# Side-chain changes in a nanobody designed against an LprI-domain protein

The target is a lysozyme inhibitor LprI N-terminal domain-containing protein from Enterobacterales.

Target sequence: MKTKIISFTLLMLLSFSGGAALNQNESKQLSDINSRSNNKVTDALKELDKAEVAQVDNNPEMKKQISDLRASWDVMINKKCQLETFESNGTDAKTADFNQCLAKEYLKETEYFNGMLP

Starting nanobody, numbered sequentially along the chain: EVQLLESGGGEVQPGGSLRLSCAASGFIFDISTMSWYRQAPGKQREWVSTINRDGSTEYAESVKGRFTISRDNAKNTLYLQMSSLRAEDTAVYYCAKPLGAGGDPRSGEYHEWGQGTLVTVKP

Folding the sequences together gives this model.
């Protein structure tokens, strides 16, 4: 059972750490919100994987450099998004806030790889 | 698309050994981190082991010294050699590929998953 939920919705004002228990409908809504936000990140990462593969295919001699850049950039994104969502730590909003940050950042990385070479 | 196909599961006596395989396709295998997870009946999926791009390996404390993760990049295949098996090792074992490099590979978030192979250790 998920024990904490917070969203930006006006229907639910639960933002306190260790706050009130959620009823079954509220727990379901949080689970759906978190699942959708995870799917957005997953989709963004799949698009990023495709962009990286295309660059490696077009530039096989730079395979290691491209993959090292991707790995380093993904690590930076994670650290950046942890920083940007620090205030959400311990709240129901953390997962969706973090995932929104991740999806936005992975899109930028995808745009870089898509525009890197004609 | 990414495909991960586990095999090698089965029934084994306590103290026995099994070798799991995961045939991978649809991505650049040799530059990818790869992991094994397992899910026991009624429990959440838990991380077992990771092999990184540089060949370095990590293990959950519960399997350290008994399980060995390895890969064959020429065959796009990930392996888990399991020995000294115990009843608590009974689980469906999953091959997993993280979708990004930035998160904790032990979290299970943002992974591609195989369908799993069942390992049963009989009393």

Every structure and binding outcome here comes from prediction, not measurement.

## Phenylalanine in place of Gly102

Q: With the starting nanobody as the reference, what does a ring at this CDR3 position do?

A: The modelled interaction gets weaker. Gly102 only grazes the target's Asp74, Val75 and Asn78, and the mutant cannot be placed reliably. There may be too little room for a ring.

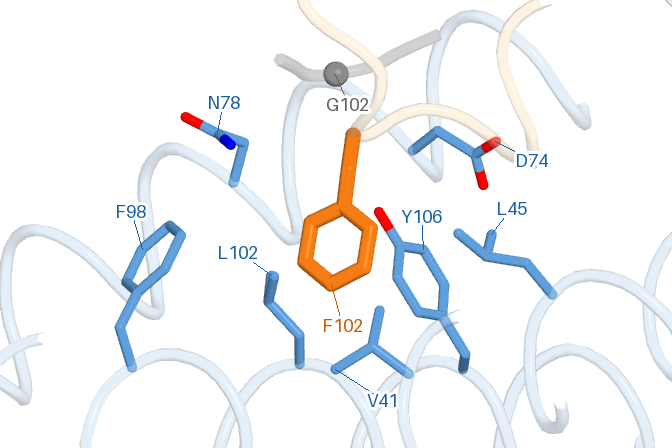
Phenylalanine (orange) in place of Gly102 (gray), overlaid on the reference pose, with target residues including Asp74 and Asn78 in blue. In every panel, a dashed line is a polar contact in that particular model; the text counts only contacts that most of the models share.

## Aspartate in place of Tyr110

Q: Can a small acid stand in for this CDR3 aromatic?

A: This mutant is a far poorer predicted binder. Tyr110 lies against the target's Asn38, Val41, Leu45 and Leu102 and hydrogen-bonds to its Asn99. Aspartate yields no dependable pose, probably because a short, charged side chain cannot cover that largely hydrophobic patch.

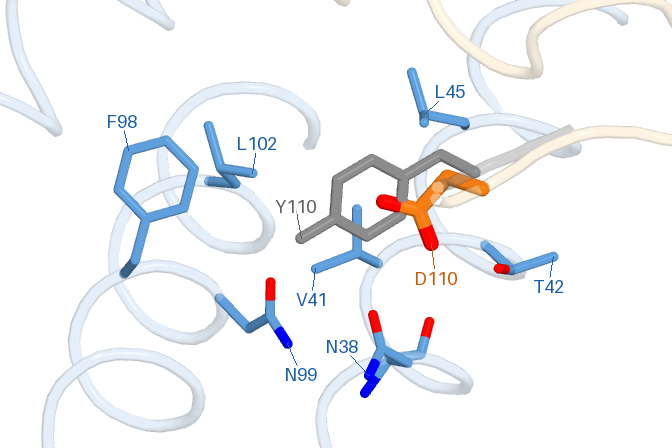
Aspartate in place of Tyr110, overlaid on the reference pose near target Val41, Leu45 and Asn99.

## Tyrosine in place of Glu112

Q: What if CDR3 trades an acid for an aromatic?

A: The mutant comes out behind in the prediction. Glu112 forms a salt bridge with target Lys46, which neutral tyrosine cannot do. That loss may be why the mutant's placement is uncertain.

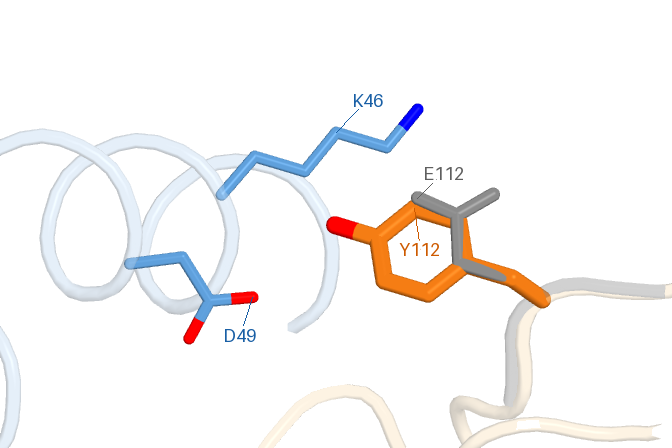
Tyrosine in place of Glu112, overlaid on the reference pose beside target Lys46 and Asp49.

## Lysine in place of Arg53

Q: Does it matter which basic residue sits here in CDR2?

A: Predicted binding is about level, so the reference keeps arginine. Arg53 rests on target Ser67, hydrogen-bonds to its side chain and backbone, and forms a salt bridge with Asp68. Lysine retains the bridge and one hydrogen bond, which seems sufficient. Elsewhere, binder Ile31 gains contact with target Lys63, while binder Tyr110 loses target Leu102.

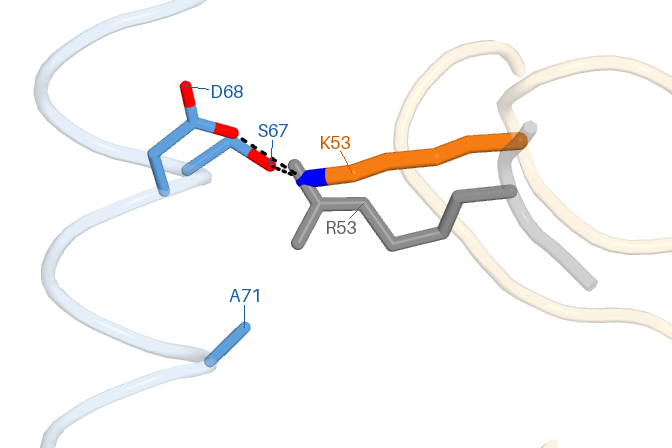
Lysine in place of Arg53, with target Ser67, Asp68 and Ala71.

## Phenylalanine in place of Arg53

Q: How does an uncharged ring fare at the same position?

A: It makes a poorer predicted binder, with no clear docking arrangement. Phenylalanine's side chain can neither pair with target Asp68 nor hydrogen-bond to Ser67. Together with the lysine result, this suggests a preference for a positively charged hydrogen-bond donor.

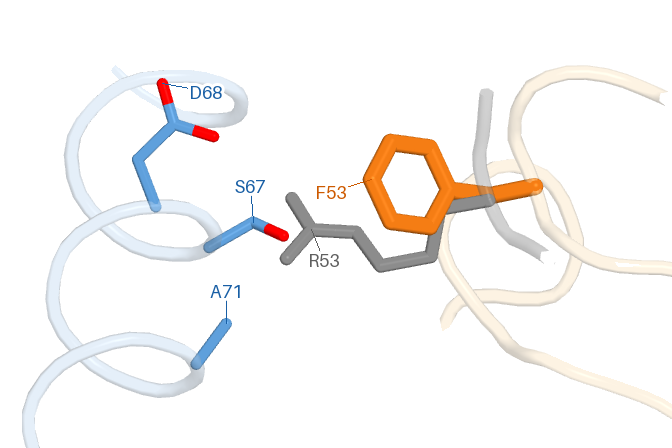
Phenylalanine in place of Arg53, with target Ser67, Asp68 and Ala71.

## Valine in place of Leu99

Q: What happens when this CDR3 hydrophobe is one carbon smaller?

A: The modelled interaction gets much weaker. Leu99 nestles against target Thr42 and Leu45, and its backbone hydrogen-bonds to Arg70. No convincing pose emerges for valine, which branches closer to the backbone and may fall short of that surface.

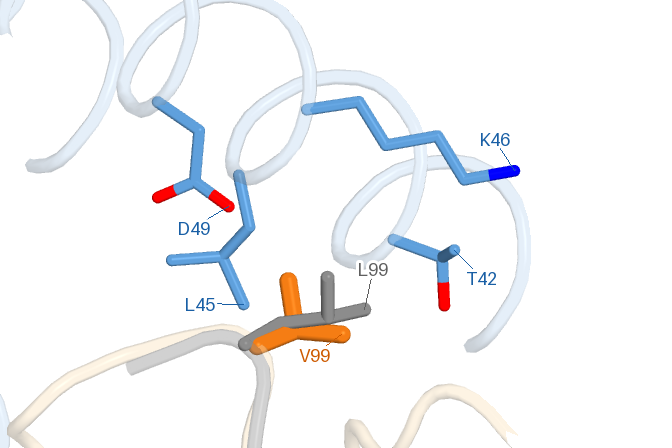
Valine in place of Leu99, overlaid on the reference pose near target Thr42 and Leu45.

## Phenylalanine in place of Tyr110

Q: What does removing just the hydroxyl do?

A: The mutant comes out ahead in the prediction and becomes the reference. The ring still meets target Asn38, Val41 and Leu45, though the Asn99 hydrogen bond and Leu102 contact are gone. Burying a hydroxyl costs it contact with water, and perhaps that bond does not repay the cost.

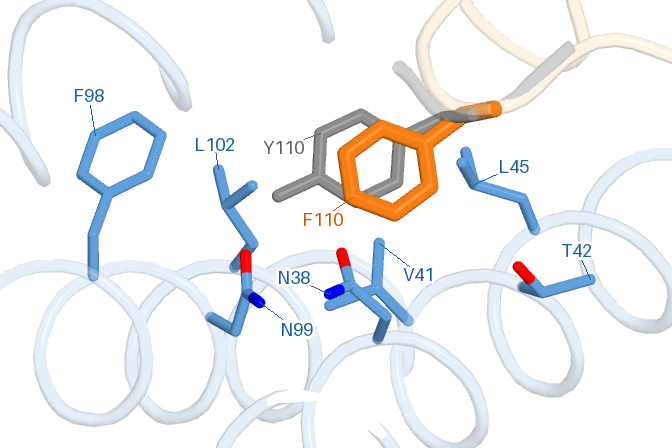
Phenylalanine in place of Tyr110, with target Asn38, Val41, Leu45 and Asn99.

## Aspartate in place of Leu99

Q: Can an acid of roughly leucine's shape serve here?

A: The prediction puts this mutant far behind, with no trustworthy pose. Aspartate would bring a charge to where leucine touches target Thr42 and Leu45, near the acidic Asp49. Given the valine result, both reach and hydrophobicity appear to matter.

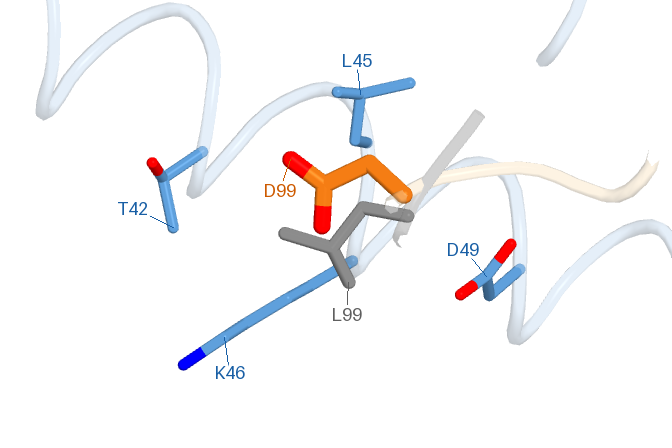
Aspartate in place of Leu99, overlaid on the reference pose near target Thr42, Leu45 and Asp49.

## Valine in place of Lys97

Q: What follows when a small hydrophobe replaces this CDR3 charge?

A: Predicted binding gets much weaker. Lys97 forms a salt bridge with target Asp49, whereas valine makes no consistent target contact. Binder Arg53 also loses its bond to the target's Ser67 backbone, and binder Leu99 loses target Thr42, so the bridge may help seat the wider interface.

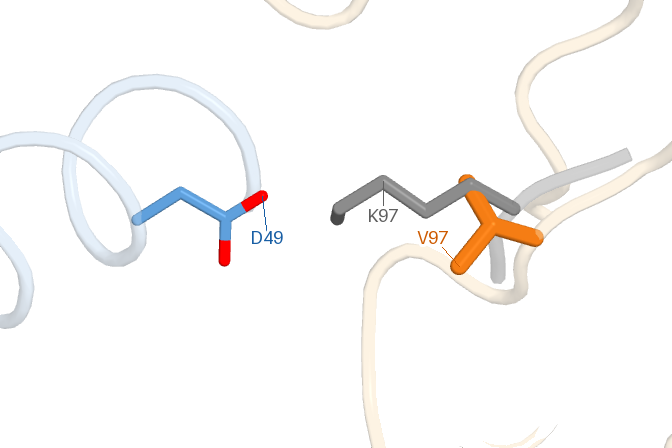
Valine in place of Lys97, with target Asp49.

## Glycine in place of Phe110

Q: What if position 110 has no side chain at all?

A: The result is a far poorer predicted binder whose position on the target is unresolved. Glycine leaves nothing to cover target Asn38, Val41 and Leu45. All the changes here point to the ring as the useful part.

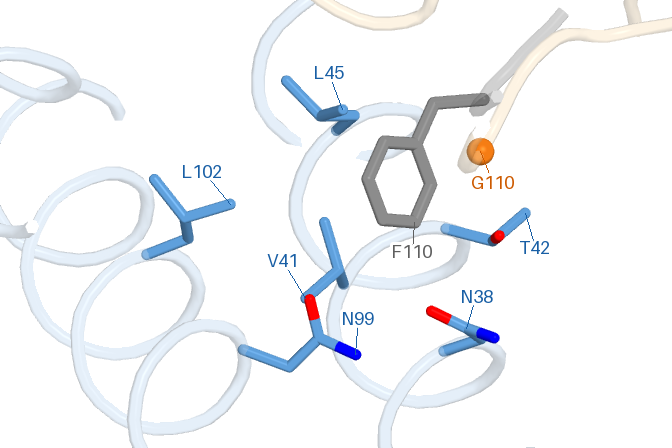
Glycine in place of Phe110, with target Asn38, Val41 and Leu45.

## Glycine in place of Ile31

Q: What if this CDR1 position loses its side chain?

A: The modelled interaction gets stronger, and Gly31 joins Phe110 in the reference. Ile31 leans on target Lys63 and Ser67, while glycine only brushes Ser67. Binder Ile28 now reaches target Glu52 and Lys63, and binder Arg53 gains target Ala71 while losing its bond to the Ser67 backbone. Removing bulk may let neighboring side chains settle closer.

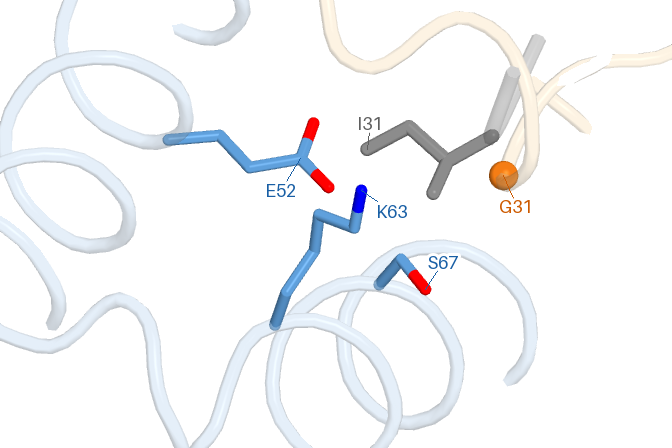
Glycine in place of Ile31, with target Glu52, Lys63 and Ser67.

## Lysine in place of Ile28

Q: How does a positive charge fare nearby in CDR1?

A: This mutant falls behind in the prediction. Ile28 sits against target Glu52, Val53, Val56 and Lys63. With lysine, the nanobody docks differently and the new side chain only skims target Asp49. The two valines probably favor a nonpolar partner.

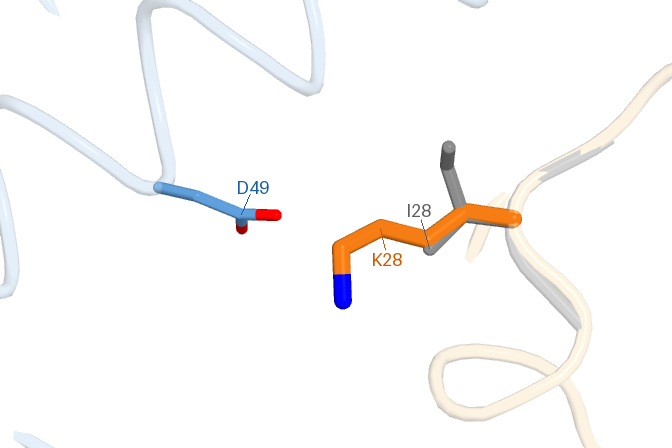
Lysine in place of Ile28, with target Asp49 and the reference overlaid on the mutant's pose.

## Leucine in place of Ala101

Q: What does a larger hydrophobe do at this CDR3 position?

A: It gives a better predicted binder, and the change is carried forward. Ala101 contacts target Ala71 and hydrogen-bonds through its backbone to Asp74. Leucine keeps both and adds packing against Asp74, plausibly covering more of the helix.

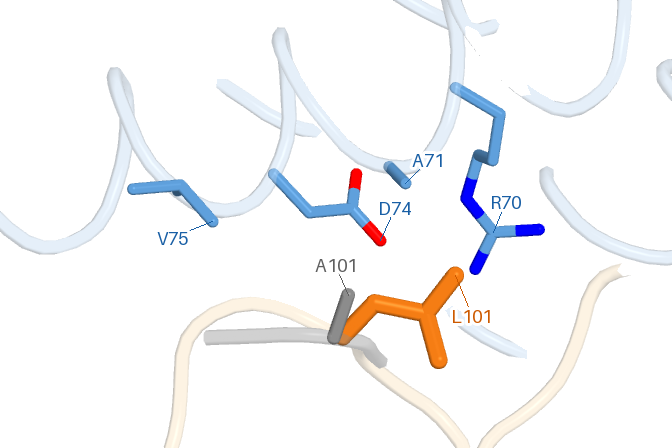
Leucine in place of Ala101, with target Arg70, Ala71, Asp74 and Val75.

## Tyrosine in place of Glu112, in a different background

Q: How does this change behave alongside Gly31, Leu101 and Phe110?

A: Again the modelled interaction gets weaker. In this reference, Glu112 hardly reaches target Lys46. Tyrosine packs against that lysine and hydrogen-bonds to target Asp49, but binder Phe110 loses target Leu45. That loss may outweigh the new contacts.

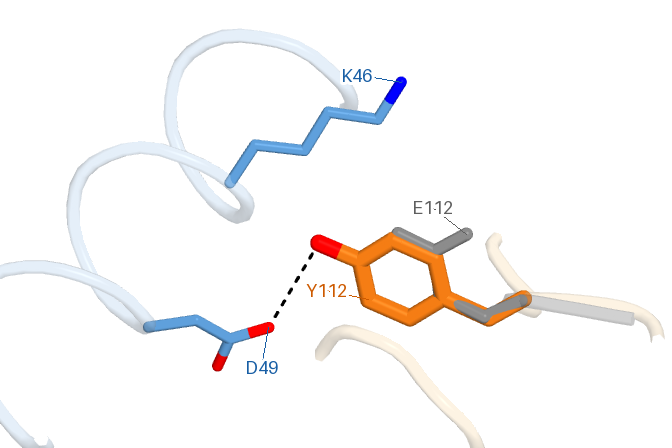
Tyrosine in place of Glu112, with target Lys46 and Asp49.

## Leucine in place of Phe27

Q: Can an aliphatic side chain substitute for this CDR1 ring?

A: The mutant comes out far behind in the prediction. Both residues make only glancing contact with target Val53, so the contacts do not explain the result. Phe27 might support the shape of the loop.

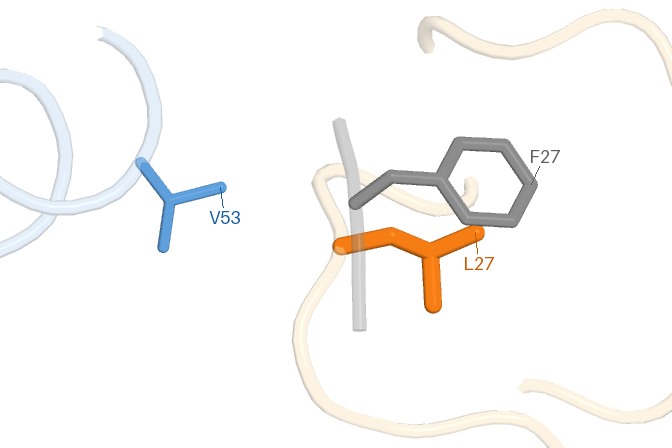
Leucine in place of Phe27, with target Val53.

## The design with Gly31, Leu101 and Phe110

The best design overall has glycine in place of Ile31, leucine in place of Ala101 and phenylalanine in place of Tyr110. It is a far better predicted binder than the starting nanobody, and its interface is modelled with moderate confidence.

Final sequence: EVQLLESGGGEVQPGGSLRLSCAASGFIFDGSTMSWYRQAPGKQREWVSTINRDGSTEYAESVKGRFTISRDNAKNTLYLQMSSLRAEDTAVYYCAKPLGLGGDPRSGEFHEWGQGTLVTVKP

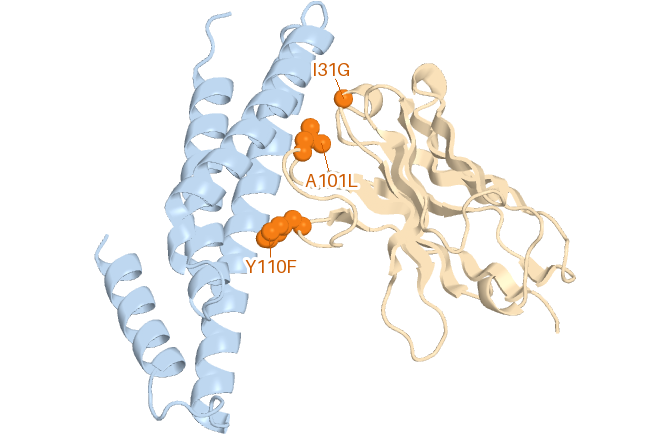
The final complex, with the target pale blue, the nanobody pale orange and the changes at positions 31, 101 and 110 as orange spheres.

## What this target wants from a binder

The predictions favor hydrophobic side chains fitted to the target's helices. Binder position 110 wants a ring over target Asn38, Val41 and Leu45, preferably phenylalanine. Binder Leu99 suits target Thr42 and Leu45, Leu101 suits target Ala71 and Asp74, and both leucines add backbone hydrogen bonds. In CDR1, Ile28 covers the patch around target Val53 and Val56.

They also favor matched charges: binder Lys97 opposite target Asp49, and arginine or lysine at binder position 53 opposite target Asp68. Binder Asp30 pairs with target Lys63 as well, though no mutant tests it.

The modelled results argue against removing the positive charges at binder positions 53 and 97, putting lysine at 28, or using smaller or acidic residues at 99 and 110. They prefer glycine to the bulkier residues tried at 31 and 102, glutamate to tyrosine at 112, and phenylalanine to leucine at 27, even though these positions make little contact with the target.